Researcher: The target is the PH domain of human Rho guanine nucleotide exchange factor 2: KLIHDGCLLWKTATGRFKDVLVLLMTDVLVFLQEKDQKYIFPTLDKPSVVSLQNLIVRDIANQEKGMFLISAAPPEMYEVHTASRDDRSTWIRVIQQSVR

The starting nanobody, numbered sequentially along its chain, is: QVQLVESGGGLVQAGGSLRLSCAASGIVYSIKDYGWYRQAPGKERELVAGINIRRNFPYYADSVKGRFTISRDNAKNTVYLQMNSLKPEDTAVYYCAADTSGGTKFDYWGQGTQVTVSS

In silico complex, binder last:
Amino acid sequence: KLIHDGCLLWKTATGRFKDVLVLLMTDVLVFLQEKDQKYIFPTLDKPSVVSLQNLIVRDIANQEKGMFLISAAPPEMYEVHTASRDDRSTWIRVIQQSVR
Amino acid sequence: QVQLVESGGGLVQAGGSLRLSCAASGIVYSIKDYGWYRQAPGKERELVAGINIRRNFPYYADSVKGRFTISRDNAKNTVYLQMNSLKPEDTAVYYCAADTSGGTKFDYWGQGTQVTVSS
């Protein structure tokens, strides 16, 4: 069941920012990329499906559009940036509500 | 296919400024992001600045934040790197790169332009 979705910027390990579509589902976050007018699982530097179980979301100090997703499954930390401060606040709220 | 041609490099004194240009031609609408890289003698090529086209989102290496600005002129298919407060450590060959795939690596590169900063 889809709870929320939107486009975010995924910061890669090499410091580049890639445009991704993020789907918040009942039990997972799913990252997708648009290719040829279709959505595919990205071939980026981290897995594209993240369990909400024990997921922690935190804002990034001094970056009003940035947030960290600290995942237990997979054990990764994702840095993503939203379009605005309000958008970030919305994402943090809906993720935290869905984790609980 | 995409071709990238850099220009604007040269010799400049420390504290000075230069503006690099990267003119893109070919199938430019397929470009998803641009990057500026530099390589000093004996060192690995490093990312200096990039810009995500769809989100119009520039980003920078820590070593150049506050001094360099990436921008683009959509009508001319040209990306710029304004380099201010230049230091001898900025001396390098600067390369423009473009990604059309959406992956983690750039698939098109320019020939490079030399920037030399004297003390």

Where does it sit?

Modeller: Mainly on target strands carrying L9, R16, F17, K18 and D19, with Q33 to K35 and the T43 to D45 loop alongside. Every structure and binding outcome here is computed, not measured.

Researcher: The starting design is our reference. What does the nanobody mutation Y59W do?

Modeller: It is far inferior by the score. Y59, in CDR2, lies against the target's R16 and F17. Tryptophan leaves no reliable pose, perhaps because its larger ring does not fit.

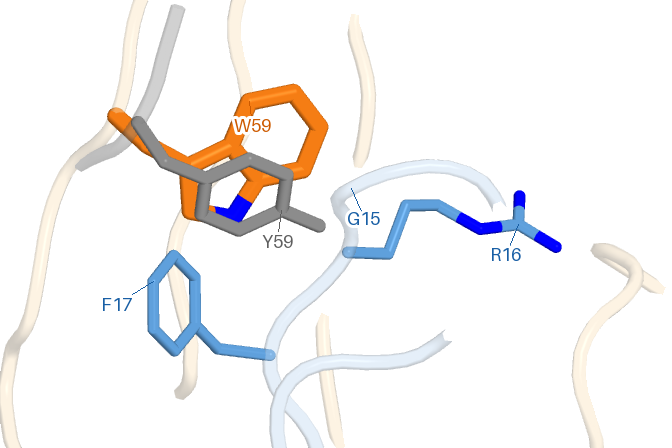
Y59W near target R16 and F17, with the old side chain gray, the new one orange and target residues blue. The close-ups each come from a single predicted structure, whose polar contacts are dashed; some don't hold up in repeat predictions, and the text doesn't count them.

Researcher: And R55L, F57N and G103E?

Modeller: That candidate is inferior, its placement uncertain. R55 pairs with target D19, F57 covers target L9 and F17, and G103's backbone bonds to target K18. Losing charge or hydrophobic cover could each matter.

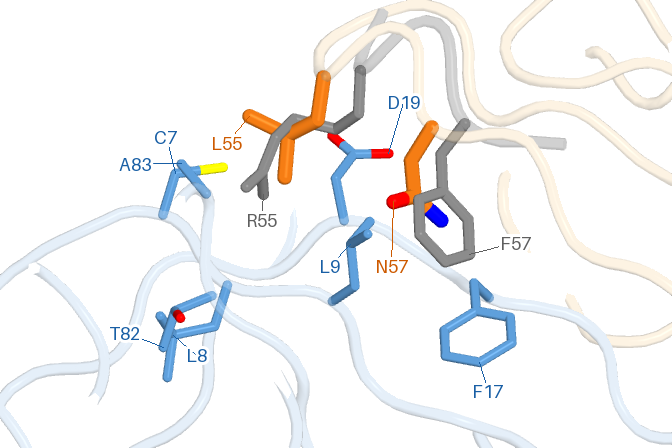
R55L and F57N near target L9, F17 and D19.

Researcher: What about D33K, F57A and Y59L?

Modeller: Far inferior, with no dependable pose. D33, in CDR1, forms salt bridges with the target's R16 and K18, which would probably repel lysine. The aromatic rings against target F17 also disappear.

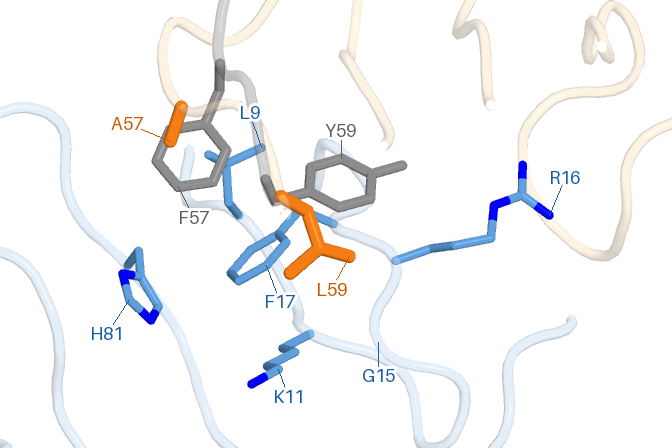
Y59L and F57A near target L9, R16 and F17, overlaid on the reference pose.

Researcher: How do S30R, D33E and T104Q fare?

Modeller: This candidate is superior by the score and becomes the reference. E33 keeps the salt bridges and also rests against target R16. In CDR3, Q104 retains threonine's contacts, adds a hydrogen bond to target L44's backbone and reaches D45. R30 only grazes target D36, while R54 loses its bridge to target E34. Longer side chains may help, but no mutation is isolated.

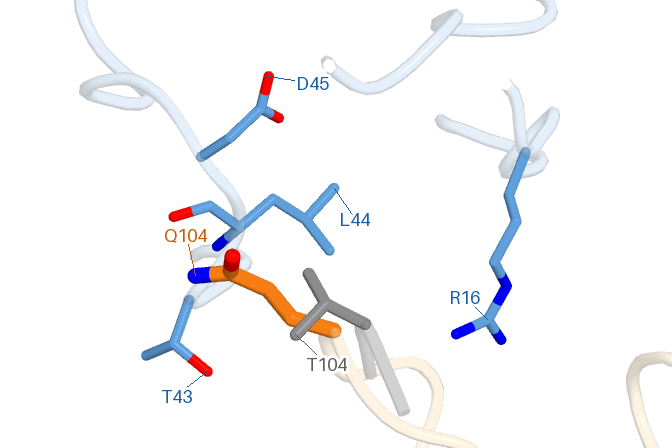
T104Q near target R16, T43, L44 and D45.

Researcher: What follows from R54Y, R55S and F57S in CDR2?

Modeller: A far inferior candidate without a settled position. Both arginines pair with target D19, and neutral replacements cannot supply that attraction. Serine also offers little to the hydrophobic L9 and F17.

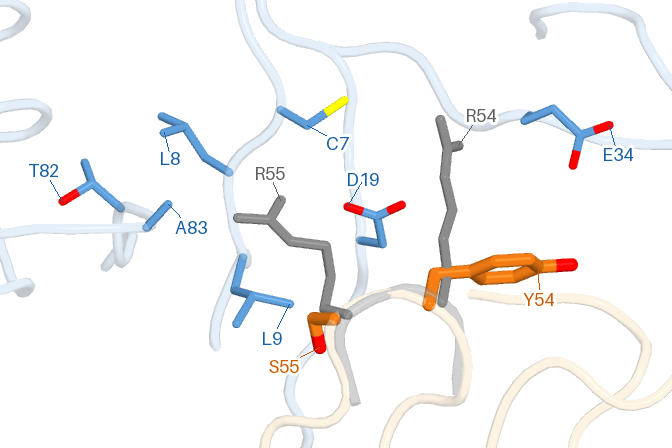
R54Y and R55S near target L9, D19 and E34, overlaid on the reference pose.

Researcher: And N52D, Q104G and K105E?

Modeller: By the score, far inferior, and the pose is unresolved. N52 donates a hydrogen bond to target F17's backbone, which aspartate's side chain cannot do. Glycine removes Q104's reach to the target loop, whereas K105 only brushes target R16.

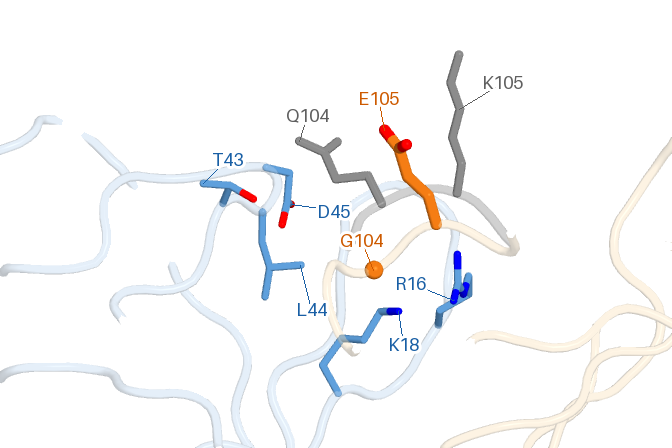
Q104G and K105E near target R16, L44 and D45, overlaid on the reference pose.

Researcher: What of E33M, Y59M and F106Y?

Modeller: They rank far inferior, with no trustworthy placement. Methionine cannot replace E33's salt bridges or Y59's flat ring. F106, against target R16, gains a hydroxyl whose separate effect is unknown.

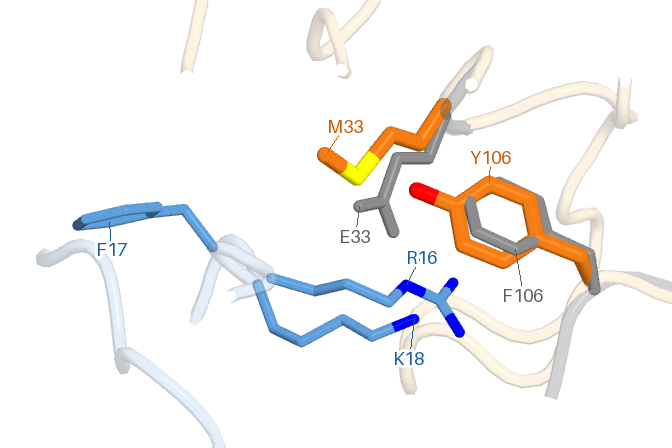
E33M and F106Y near target R16 and K18, overlaid on the reference pose.

Researcher: Suppose we take F57Y, G102L and G103L?

Modeller: The result is far inferior and lacks a clear pose. These CDR3 glycines bond through their backbones to target Q33 and K18, and leucines may obstruct that close approach. F57Y, beside target L9, cannot be judged separately.

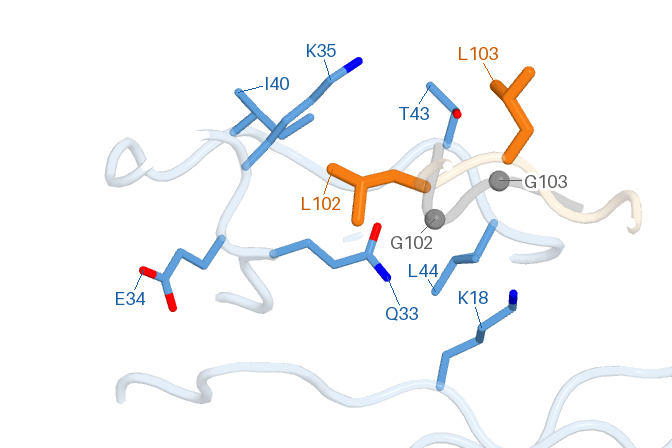
G102L and G103L near target K18, Q33 and L44.

Researcher: And G103I alone?

Modeller: Far inferior by the score, with no firm placement. A branched side chain probably crowds the site or restricts the backbone shape needed to meet target K18.

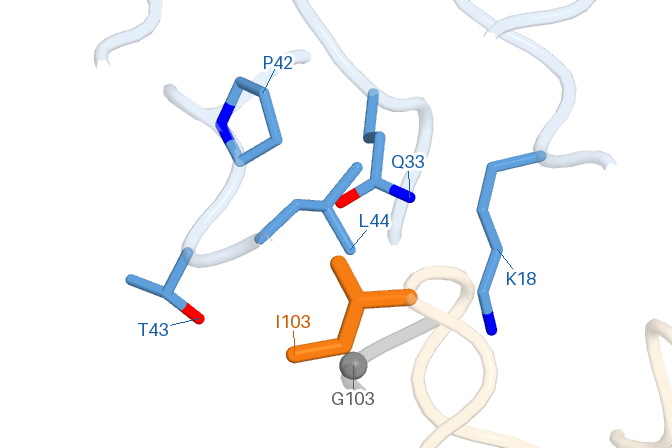
G103I near target K18, Q33 and L44, overlaid on the reference pose.

Researcher: How about R54L, Y59I and D99A?

Modeller: That combination is far inferior, its pose uncertain. D99, in CDR3, pairs with target R16 and K18, and R54 with target D19. Those charge pairs go along with Y59's ring, so the cause may be shared.

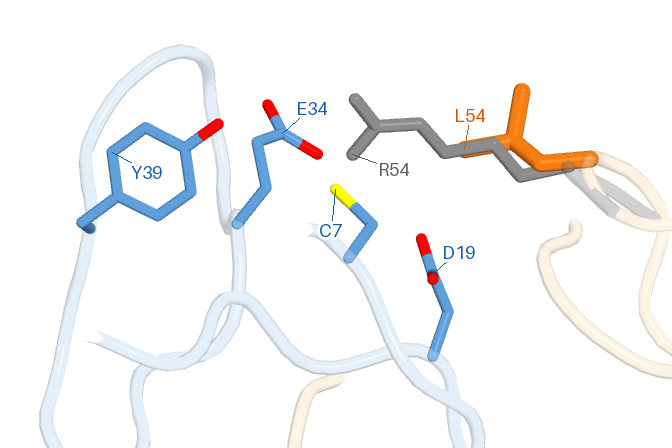
R54L near target D19 and E34, overlaid on the reference pose.

Researcher: What happens with N52D, F57T and S101T?

Modeller: The candidate is far inferior and has no reliable pose. Aspartate brings negative charge near target D19, and threonine offers less cover for target L9 and F17. S101 has only glancing contact with target K35.

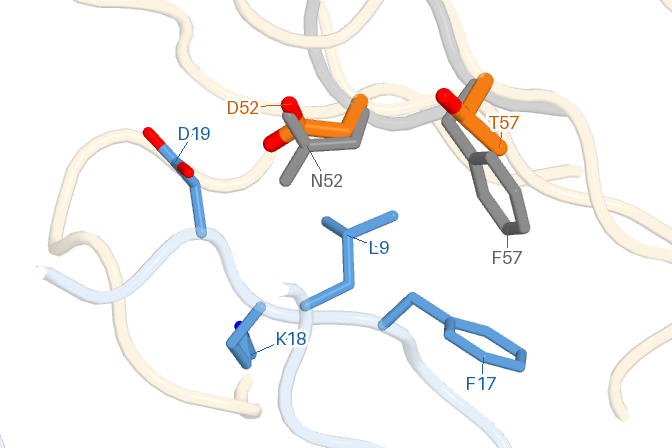
N52D and F57T near target L9, F17 and D19, overlaid on the reference pose.

Researcher: And N52D with F57V and G102S?

Modeller: Also far inferior, with placement unresolved. Valine is hydrophobic but smaller than phenylalanine, and serine may disturb the backbone bond to target Q33. N52D recurs but never appears alone, so it remains only a suspect.

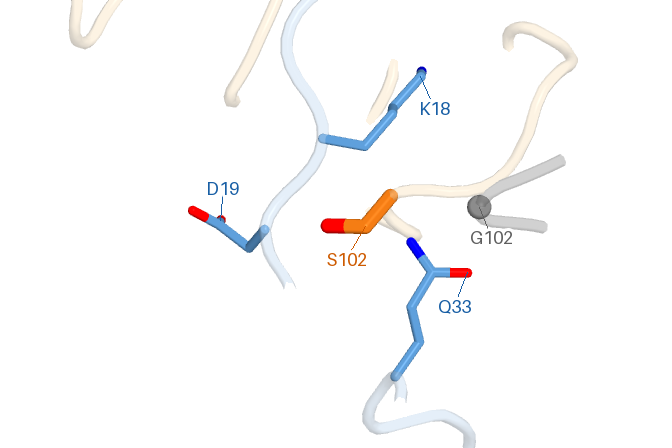
G102S near target K18, D19 and Q33.

Researcher: What does F106W do in CDR3?

Modeller: It is superior by the score and becomes the reference. Tryptophan lies against target R16 as phenylalanine does, and its broader, electron-rich ring plausibly suits arginine's flat cationic group better. Elsewhere, R54 regains target E34 and Y59 meets target G15.

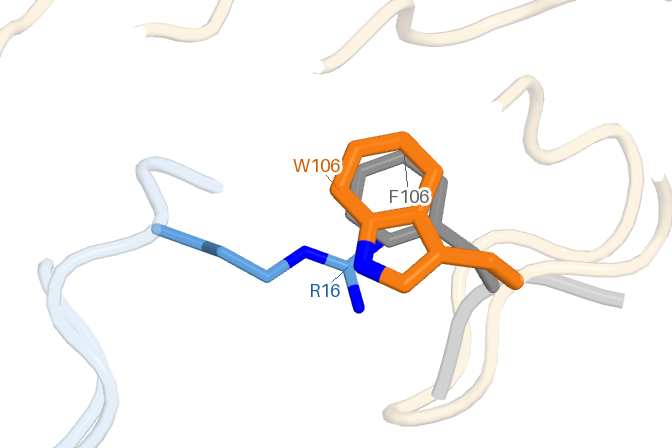
F106W beside target R16.

Researcher: How do E33Y, R54T and G103K compare?

Modeller: They are far inferior, giving no dependable pose. E33's bridges to target R16 and K18 go, as do R54's to D19 and E34. Lysine also adds bulk and positive charge near target K18.

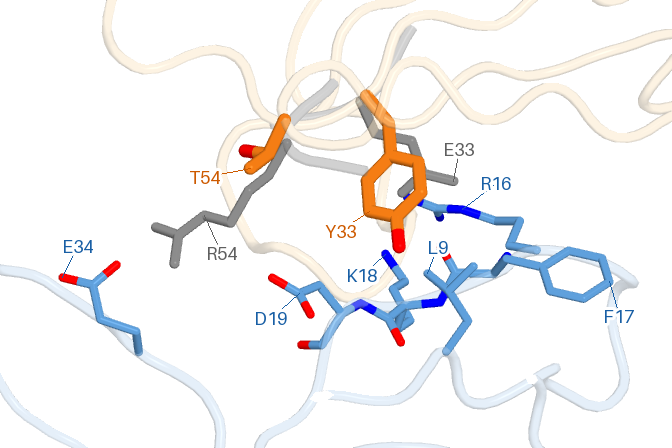
R54T and E33Y near target R16, K18, D19 and E34, overlaid on the reference pose.

Researcher: And K32I, I53L and D99E?

Modeller: The score rates this candidate superior, making it the reference. E99 preserves the bridges to target R16 and K18. I32 gives up lysine's hydrogen bond to target E34's backbone, and position 53 still makes no lasting contact. N52 gains a hydrogen bond to target D19, and both it and R54 now nestle against that residue. However, the R54–E34 and R55–D19 bridges and the Y59–G15 contact disappear. This mixed exchange does not clearly explain the gain.

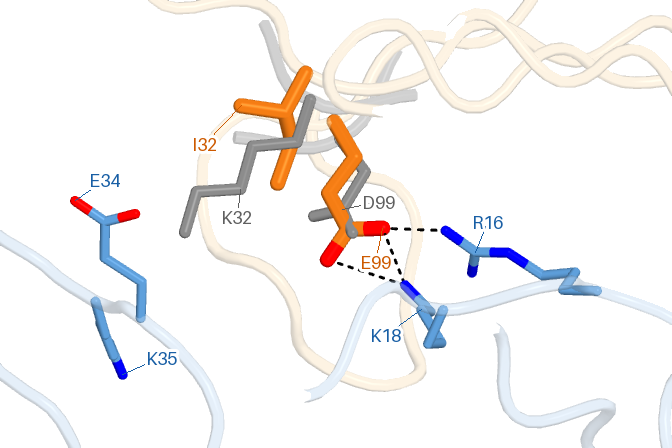
D99E and K32I near target R16, K18, E34 and K35.

Researcher: What about E99W?

Modeller: Far inferior, with no settled pose. Tryptophan removes the acid facing target R16 and K18 and adds bulk, and either change could be responsible.

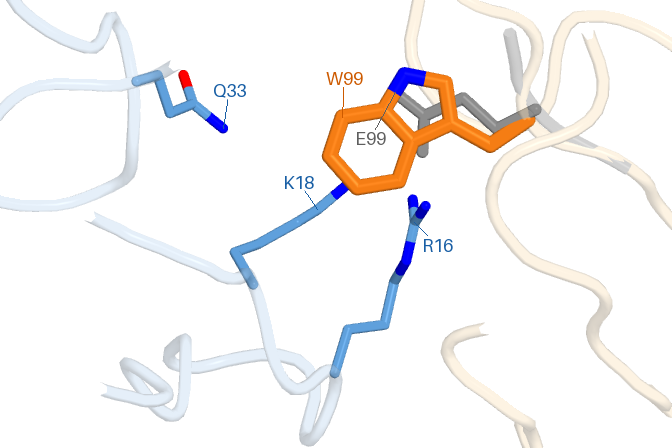
E99W near target R16, K18 and Q33, overlaid on the reference pose.

Researcher: And G103R?

Modeller: It is inferior by the score. Glycine's backbone bond to target K18 is lost, and arginine sits near the similarly charged target K35. G102 and Q104 also lose hydrogen bonds to target Q33, R16 and L44, suggesting that a side chain here displaces the loop.

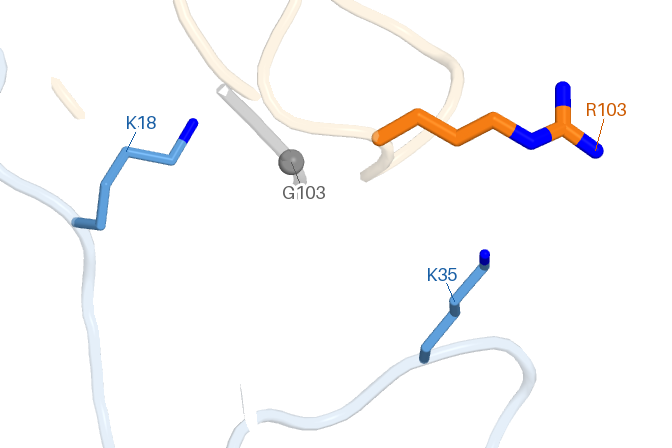
G103R near target K18 and K35.

Researcher: What comes of N52F, R54L and G102A?

Modeller: A far inferior candidate of uncertain placement. Phenylalanine cannot make N52's hydrogen bonds to target F17 and D19, and leucine cannot form a salt bridge with D19. Alanine may also constrain the backbone near target Q33.

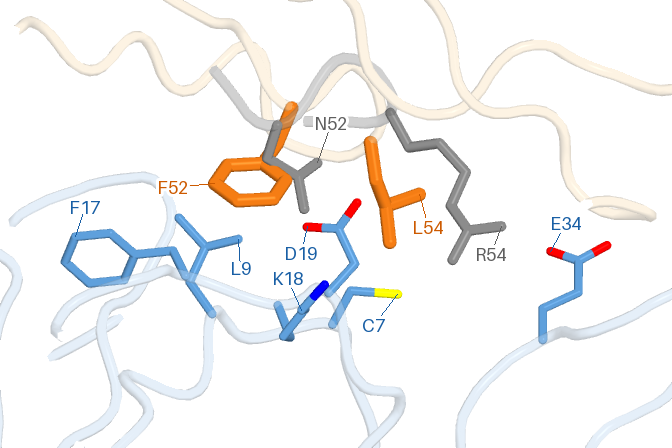
N52F and R54L near target L9, F17 and D19.

Researcher: And E33G?

Modeller: The score puts it far inferior, without a reliable pose. Glycine removes the salt bridges to target R16 and K18, suggesting that E99 cannot satisfy this basic patch alone.

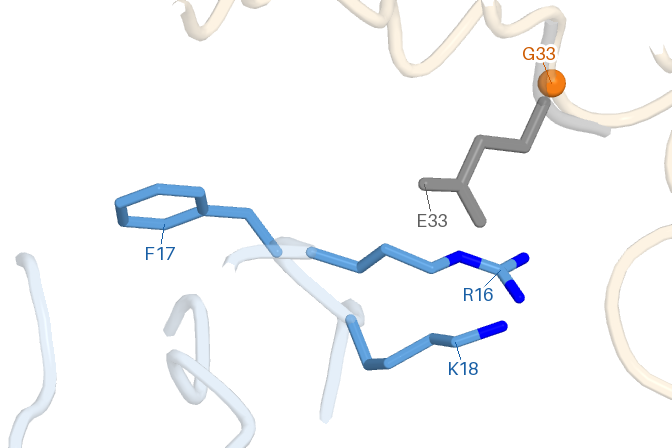
E33G near target R16, F17 and K18, overlaid on the reference pose.

Researcher: Which design is best overall?

Modeller: The one carrying S30R, K32I, D33E, I53L, D99E, T104Q and F106W. It is far superior to the start by the score, with a confidently predicted interface: QVQLVESGGGLVQAGGSLRLSCAASGIVYRIIEYGWYRQAPGKERELVAGINLRRNFPYYADSVKGRFTISRDNAKNTVYLQMNSLKPEDTAVYYCAAETSGGQKWDYWGQGTQVTVSS

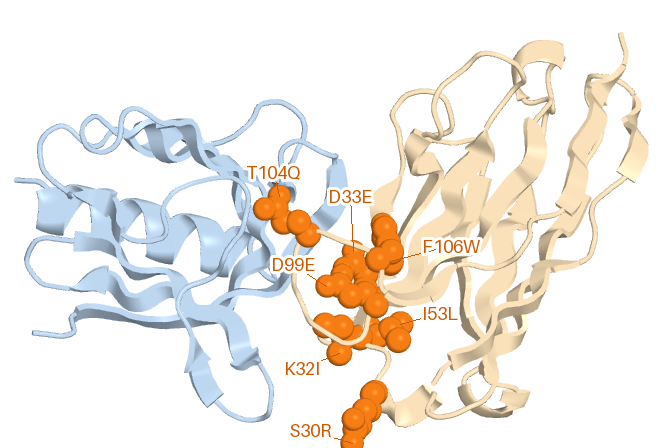
The final complex, with the target pale blue, the binder pale orange and side chains differing from the start as orange spheres.

Researcher: What does this target want from a binder?

Modeller: The predictions favor acids at nanobody positions 33 and 99, facing target R16 and K18, with tryptophan at 106 against R16. They favor glycine at 103, and probably 102, for close backbone bonding, and glutamine at 104 reaching the target's T43 to D45 loop. In CDR2, they favor keeping N52, R54 and R55 around target D19, F57 over L9 and F17, and Y59 against R16 and F17, though much of that evidence comes from combined mutations. They argue against removing either acid, adding a side chain at 103 or enlarging Y59 to tryptophan.